# Side-chain preferences at a nanobody interface with a DUF2750 protein

The starting design is a nanobody that lies across two helices and an adjoining strand of a DUF2750 domain-containing protein from Chitinophaga.

Target sequence: MVNQNYKINQKEIDSLINSSPETRFEYAVKRIADWEKVWTIVDDAGNIGMLTDEAKNVIFPLWPFEEFAKLCCKDEFQRFKPLAIELSEFLENYLPDYEKKGYKFSVLPLPTGKGEIMEISMFKVALDSELDRIE

Starting nanobody: QWQLVESGGGLVQAGGSLRLSCTASGFDFSGNYMAWYRQTAGNEREWVAFILSSGTTYYAKSVKGRFTISRDNAKNTVYLQMNSLKPEDTAVYYCATRRWIGGGGPSQIYWGQGTPVTVSS

The two are predicted to dock like this:
Amino acid sequence: MVNQNYKINQKEIDSLINSSPETRFEYAVKRIADWEKVWTIVDDAGNIGMLTDEAKNVIFPLWPFEEFAKLCCKDEFQRFKPLAIELSEFLENYLPDYEKKGYKFSVLPLPTGKGEIMEISMFKVALDSELDRIE
Amino acid sequence: QWQLVESGGGLVQAGGSLRLSCTASGFDFSGNYMAWYRQTAGNEREWVAFILSSGTTYYAKSVKGRFTISRDNAKNTVYLQMNSLKPEDTAVYYCATRRWIGGGGPSQIYWGQGTPVTVSS
Repeated sequence: MVNQNYKINQKEIDSLINSSPETRFEYAVKRIADWEKVWTIVDDAGNIGMLTDEAKNVIFPLWPFEEFAKLCCKDEFQRFKPLAIELSEFLENYLPDYEKKGYKFSVLPLPTGKGEIMEISMFKVALDSELDRIE
Repeated sequence: QWQLVESGGGLVQAGGSLRLSCTASGFDFSGNYMAWYRQTAGNEREWVAFILSSGTTYYAKSVKGRFTISRDNAKNTVYLQMNSLKPEDTAVYYCATRRWIGGGGPSQIYWGQGTPVTVSS
């Protein structure tokens, strides 16, 4: 039987939950390039669920699939819900604004960890490389 | 305690080449990505290249095609081969990495002491 659902399945989810932040980074970049969507979380007022670190950096969380973002909508983020952003809009509108503000990305954070925290330009280069590869 | 020690910097004429090395100790080198940053006077450090534990490499636009990052896991060493150097490449070069402790552990960038590179015109 051919698997017609190209959404992630539970085995894939379980595998990523137990993987290193670097493995999650590589996975996320590939899936975002394939599906051309970036997921984040947003509250009722439209505010993005930004994270902060010890140095008070503002960190934008992003996921390749809704299912991962949902896992993080609990405790202090229980009023938040997943938001899909089309990749073109993300690259054209979100990235330039966030770079100007000095924000960082957290790539595929999970309830057990923050995920890979990267400068936006590092994430952009990795994503562009994957987009070029799959053309 | 994690240590990163850069070497190989110096003075070189434009169009020349240098090879930087960074030797790591105190952690599982083969399981961590490694990066090179550079810093000019009065500016923040900026990344120039990084290499994942898988061996996949990425470069900043300003150095792509001229610089090559590589790693030797047996020697716990990351390299930056810098070719076709320009005066704009003059900077102090740092190697860096992040430590991850399980899924929930703290994340911190570790820096070397830096190795100065001067490219004269």

All structures and outcomes here are computed predictions, and none reflects a measured affinity. Residues are numbered sequentially along each chain, without an antibody numbering scheme.

The binder's Tyr33 in CDR1 and Leu52, Ser53 and Ser54 in CDR2 meet the target helix bearing Glu22 and Glu26. Its framework Trp47, with Phe50 and Tyr58 of CDR2, covers the target's helical stretch from Ser121 to Ser129. From CDR3, Arg98 and Trp100 reach the target strand at Glu116 and Ile117. Each step is made on the baseline, the best design so far, and compared with it.

## CDR3 at the strand and CDR2 on the helices

Step 1 changes Trp100 to Tyr. The tryptophan rests against target Pro21, Gly115 and Glu116 and hydrogen-bonds to the glutamate. Predicted affinity increases, and the variant becomes the baseline. Tyrosine keeps the Pro21 and Glu116 interactions, touches target Lys114 in place of Gly115, and adds a hydrogen bond to the target's Ile117 backbone. The smaller ring with its hydroxyl may better suit this partly polar site.

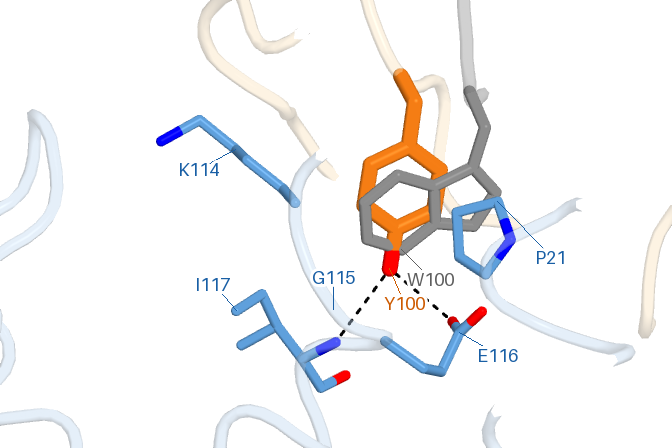
Trp100 to Tyr, with the old side chain in gray, the new one in orange, and target Pro21 and Lys114 through Ile117 in blue. Dashes in these pictures mark polar contacts in a single prediction; the description keeps to bonds found in a majority of the models.

Step 2 substitutes Leu52 to Asn, where the leucine lies against target Glu22, Phe25 and Glu26. The variant scores far below the baseline and is dropped. The model cannot place it reliably, so its contacts are unknown, but a polar amide is probably a poor partner for the phenyl ring and the aliphatic parts of the glutamates.

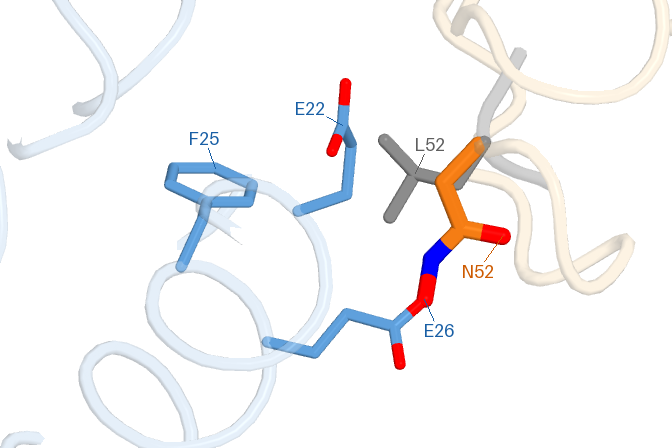
Leu52 to Asn beside target Glu22, Phe25 and Glu26.

On the other helix, step 3 changes Tyr58 to Asp, replacing a ring that covers target Val125, Ala126 and Ser129. This is predicted to be severely damaging, and tyrosine stays. No dependable complex emerges. A short, charged side chain would plausibly leave this largely nonpolar patch uncovered.

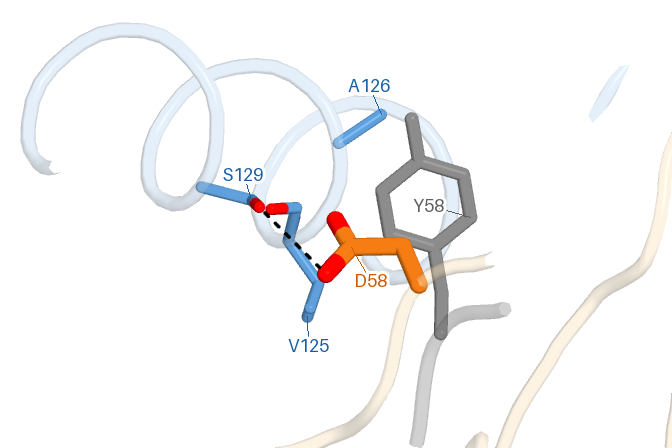
Tyr58 to Asp facing target Val125, Ala126 and Ser129.

Step 4 combines Tyr33 to Ile, Tyr58 to Ser and Arg98 to Lys. Tyr33 touches target Glu116 and bonds through its backbone to Glu22, Tyr58 covers the Val125 patch, and Arg98 leans on target Ile117 and hydrogen-bonds to its backbone. Predicted affinity decreases sharply, leaving the baseline unchanged. The binding geometry is uncertain, and although loss of the ring at 58 echoes step 3, any of the substitutions could contribute.

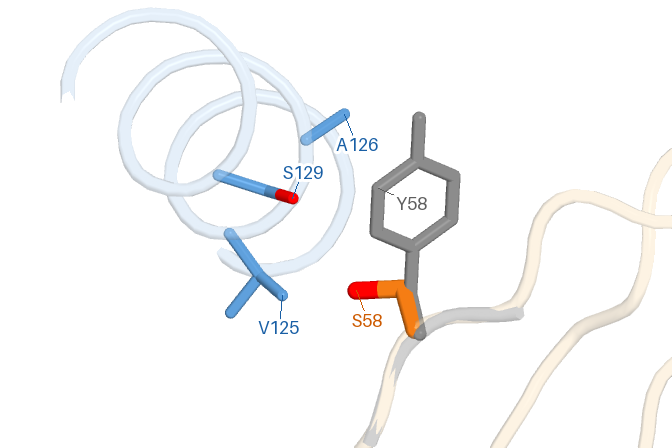
Tyr58 to Ser near target Val125, Ala126 and Ser129, with the variant laid onto the earlier design's pose.

Step 5 brings together Tyr33 to Phe, Tyr58 to Gln and, in CDR3, Ser107 to Arg. The tyrosines have the contacts just described, while the serine grazes target Glu54, Lys114 and Ile117. The combination is inferior by the score and is set aside. With no trustworthy placement, the loss cannot be assigned, though position 58 again lacks its ring.

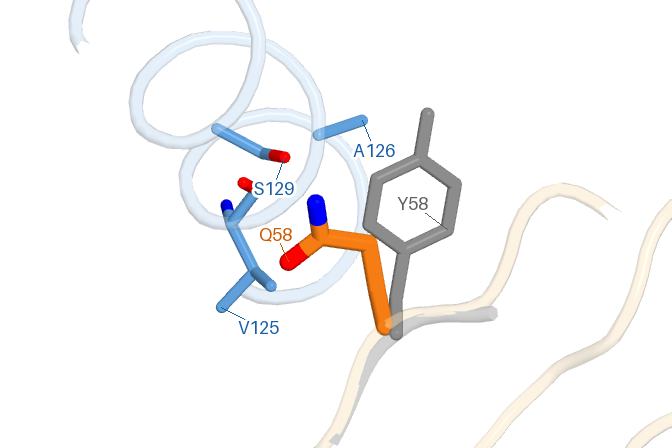
Tyr58 to Gln, superimposed on the earlier design's pose, with target Val125, Ala126 and Ser129.

## CDR3 along the strand and CDR2 beside target Glu22

Step 6 changes Ile101 to Thr at a CDR3 position with no persistent target contact. The variant scores above the baseline and replaces it. Threonine makes no lasting contact either, so the interface does not explain the gain.

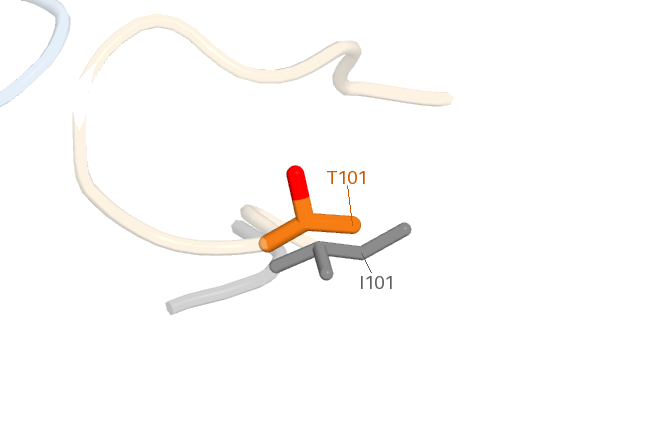
Ile101 to Thr, with no target residue near enough to be drawn.

Step 7 substitutes Arg98 to Gln alone. Besides its packing and backbone bond with target Ile117, the arginine sits near the like-charged target Lys104. By the model, the variant is much less likely to bind, and it is not kept. No reliable pose is found. Removing the charge should ease repulsion, so the arginine presumably supplies contacts or loop support that glutamine does not replace here.

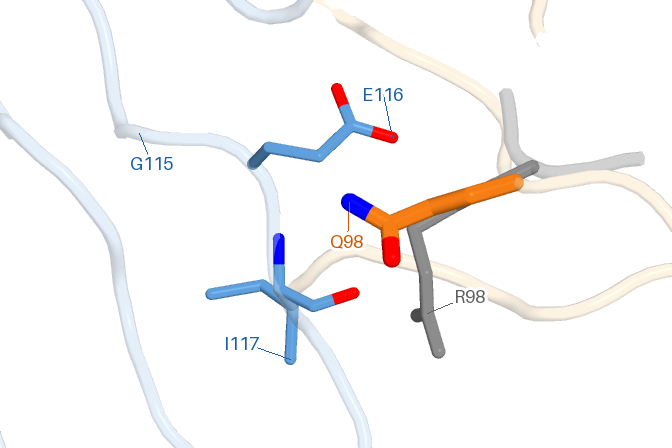
Arg98 to Gln alongside target Gly115, Glu116 and Ile117.

Step 8 alters CDR3 with Arg98 to His, Tyr100 to Leu and Gly103 to Leu. Arg98 and Tyr100 both bond to the target's Ile117 backbone, Tyr100 also bonds to Glu116, and Gly103 skims target Gly113 and Lys114. The result scores far below the baseline, which stands. His98 preserves the Ile117 interactions, and binder Tyr33 gains a bond to that backbone. Leu100 retains its packing but loses the hydrogen bonds, while Leu103 reaches target Cys72, Pro109 and Leu110. The lost bonds or a displaced loop may be responsible, but the effects are not separated.

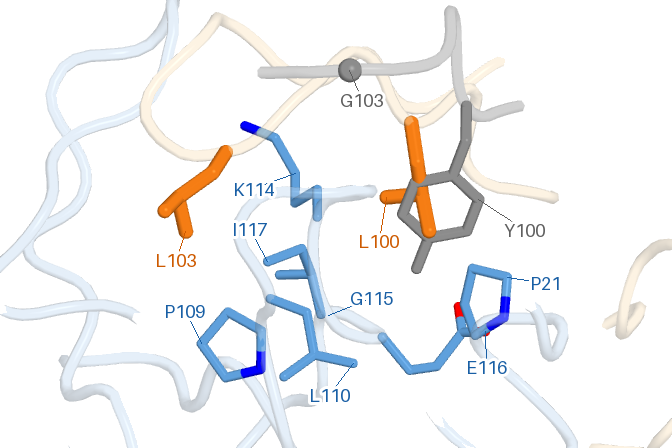
Tyr100 to Leu and Gly103 to Leu among target Pro21, Pro109, Leu110 and Lys114 through Ile117.

In step 9, Leu52 to Ile accompanies Arg98 to Asp and Ser107 to Asp. The leucine sits on the target helix at Phe25, the arginine holds target Ile117, and the serine brushes Lys114 and Ile117. Together the substitutions are predicted to be highly damaging, and none is retained. The model gives no convincing complex. Altered branching at 52 or new negative charge near the target's glutamates could each be the cause.

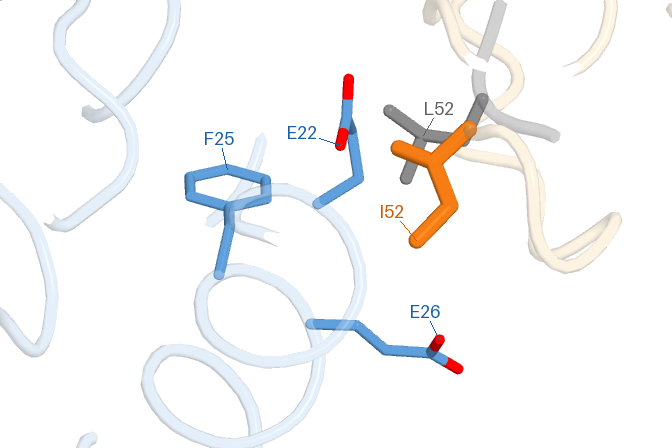
Leu52 to Ile against target Glu22, Phe25 and Glu26.

Step 10 pairs Ser53 to Gly with Thr101 to Glu. Ser53 hydrogen-bonds to target Glu22 through both backbone and side chain, whereas Thr101 has no regular partner. Predicted affinity increases, and both substitutions enter the baseline. Gly53 keeps the backbone bond, the binder's Ser54 backbone now also bonds to Glu22, and framework Tyr37 settles against target Glu119. Glu101 still has no steady contact. Glycine may let CDR2 fit more closely around Glu22, although neither substitution is tested alone.

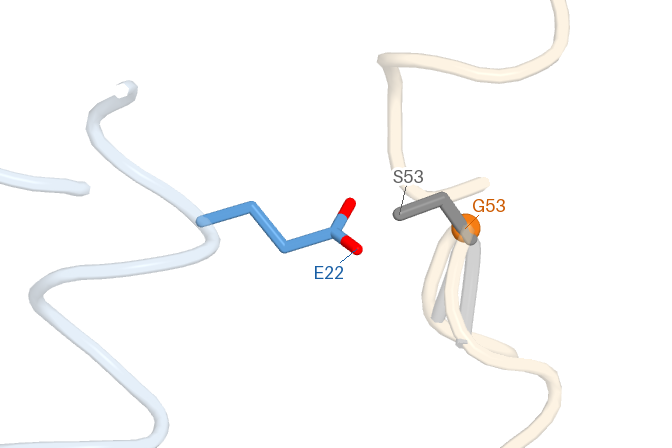
Ser53 to Gly next to target Glu22.

## The CDR3 loop around target Lys114 and Ile117

Step 11 changes Ser107 to Ala, where the serine only lightly meets target Lys114 and Ile117. The variant is far inferior by the score and is discarded. Alanine just reaches Ile117. Elsewhere, binder Tyr37 loses its packing and hydrogen bond with target Glu119, and binder Ser54 loses its backbone bond to Glu22, suggesting that the whole nanobody shifts.

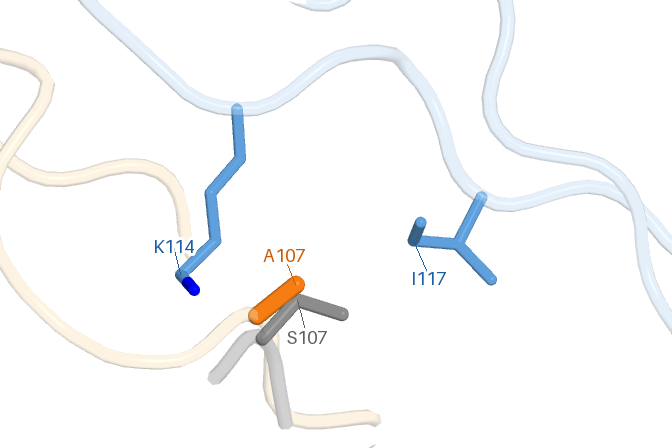
Ser107 to Ala near target Lys114 and Ile117.

Step 12 replaces the same lightly engaged residue, Ser107 to Gln. Predicted affinity decreases steeply, so serine remains. Glutamine makes firmer contact with target Ile117, but binder Tyr37 again parts from target Glu119. The local gain appears not to compensate for the disturbed framework contact.

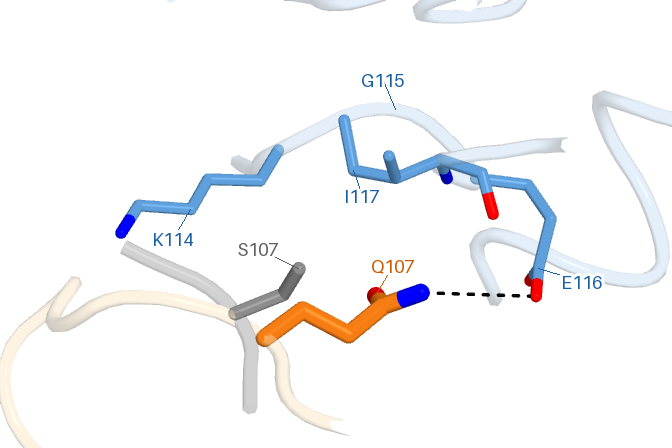
Ser107 to Gln with target Lys114 through Ile117.

Step 13 substitutes Gly104 to Tyr in CDR3, at a glycine that grazes target Lys114. This variant scores below the baseline and is not adopted. The ring finds only marginal contact with target Pro109, so it may restrict the loop while burying little surface.

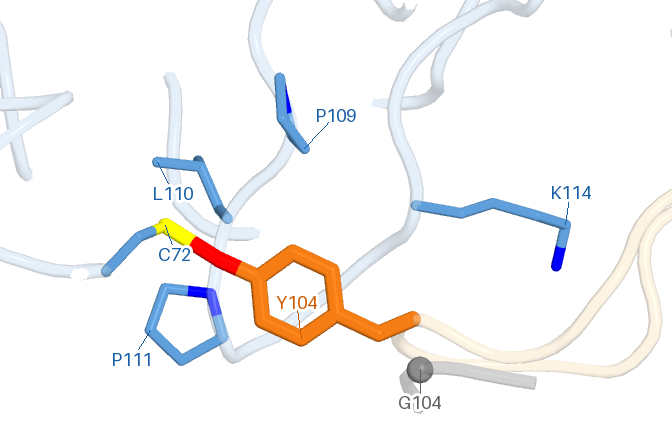
Binder Gly104 to Tyr amid target Cys72, Pro109, Leu110, Pro111 and Lys114.

Step 14 joins Asn32 to Gln in CDR1 with Arg98 to Gln and Gly102 to Pro in CDR3. Asn32 brushes target Glu22, Arg98 bonds to the target's Ile117 backbone, and Gly102 has no consistent contact. The design is less likely to bind, by the model, and the baseline holds. Gln98 touches Ile117 without the hydrogen bond, and neither Gln32 nor Pro102 steadily engages the target. Binder Tyr33 gains contact with target Met118 but loses its bond to Glu22. The lost bonds may account for the decline, with no single substitution isolated.

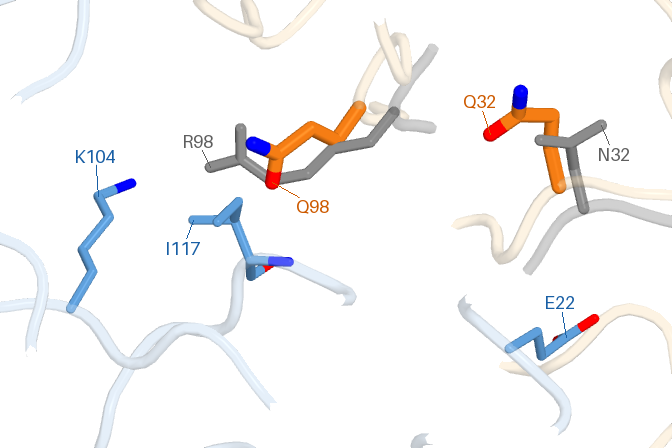
Arg98 to Gln and Asn32 to Gln with target Glu22, Lys104 and Ile117.

Step 15 combines Tyr59 to Leu in CDR2 with Arg98 to Pro and Gly105 to Val in CDR3. Tyr59 skims target Val125, Arg98 holds target Ile117 near Lys104, and the Gly105 backbone bonds to target Lys114. The set is predicted to be advantageous and is carried forward.

The new residues touch the target only lightly: Leu59 at Val125, Pro98 at Glu116 and Ile117, and Val105 at Lys114. Binder Tyr33, however, now bonds to the Ile117 backbone and gives up its bond to Glu22. Binder Trp47 and Ser107 gain packing against target Glu119 and Ile117 respectively, while Phe50 leaves target Met118 and Tyr58 leaves Ser129. Arginine is thus dispensable in this combination, perhaps because Tyr33 takes over its bond in a reshaped interface free of the repulsion from target Lys104. The credit belongs to the set as a whole.

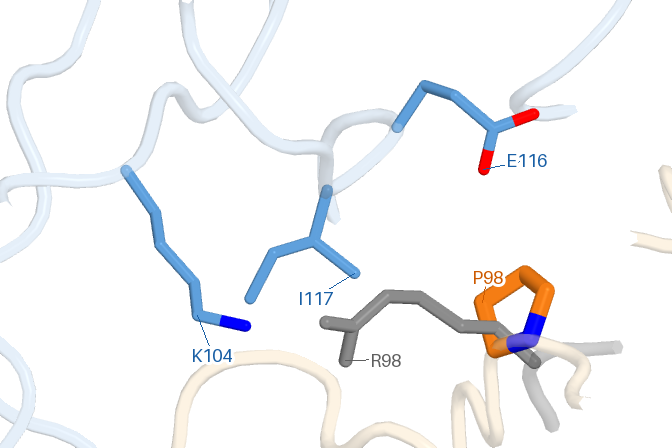
Arg98 to Pro beside target Lys104, Glu116 and Ile117.

## The target's Val125 patch and Ile117 edge

Step 16 changes Tyr58 to Val, with the ring now resting on target Val125 and Ala126. The variant scores far below the baseline, and tyrosine is kept. The complex cannot be modelled with confidence. Since valine is nonpolar, hydrophobicity alone seems insufficient, and the reach and flat face of tyrosine probably matter.

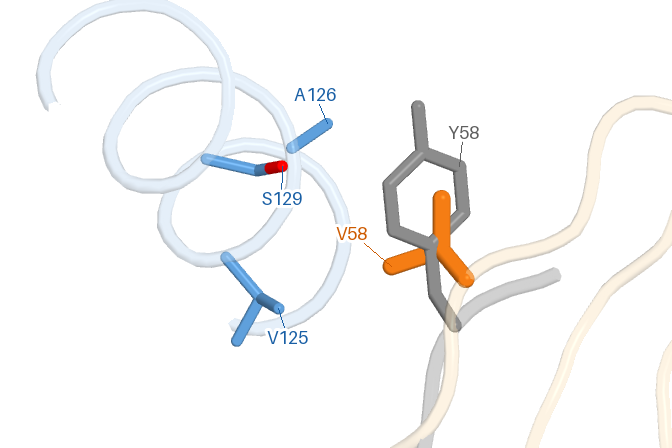
Tyr58 to Val opposite target Val125, Ala126 and Ser129.

Step 17 applies Ser107 to Ala to the current baseline, in which the serine lies against target Ile117. The variant is superior by the score and becomes the baseline. Alanine fits against target Lys114 and Ile117, binder Gln108 gains a hydrogen bond to the target's Glu54 backbone, and binder Ile109 meets Ile117. Unlike in step 11, Tyr37 keeps its hold on target Glu119. The substitutions of step 15 probably position CDR3 so that a small nonpolar side chain now fits.

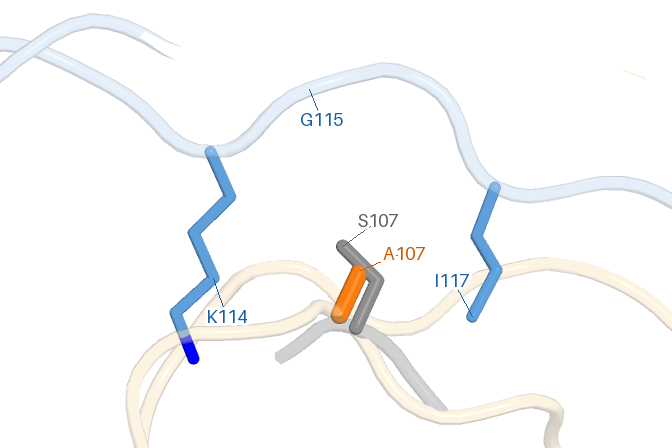
Ser107 to Ala with target Lys114, Gly115 and Ile117.

## The interface as a whole

The design from step 17 is the best overall, scoring far above the start with a confidently predicted interface. It carries Ser53 to Gly, Tyr59 to Leu, Arg98 to Pro, Trp100 to Tyr, Ile101 to Glu, Gly105 to Val and Ser107 to Ala.

Final nanobody: QWQLVESGGGLVQAGGSLRLSCTASGFDFSGNYMAWYRQTAGNEREWVAFILGSGTTYLAKSVKGRFTISRDNAKNTVYLQMNSLKPEDTAVYYCATPRYEGGGVPAQIYWGQGTPVTVSS

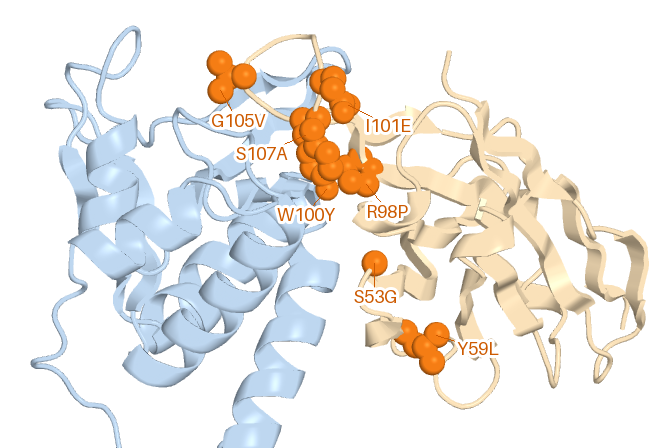
The final complex, with the target in pale blue, the binder in pale orange and the side chains that differ from the start as orange spheres.

On the helices, the predictions favor a binder with leucine at 52 against target Phe25, a CDR2 backbone that bonds to Glu22, and tyrosine at 58 over Val125 and Ala126. Binder Trp47 and Phe50 cover target Met122, and Tyr37 engages Glu119, though these binder residues are never varied. Along the strand, the predictions favor tyrosine at 100, which combines packing with a bond to target Glu116, and a hydrogen-bond partner for the Ile117 backbone, supplied in the best design by Tyr33. That design's CDR3 also holds target Lys114 through backbone bonds and spreads over target Leu51 through Glu54.

The predictions disfavor smaller side chains at binder position 58, asparagine at 52, glutamine at 98, a bulky ring at 104, and changes that pull Tyr37 from target Glu119. Position 101 accepts polar residues. Proline at 98 is supported only alongside Leu59 and Val105, and alanine at 107 is favored only once that set is in place.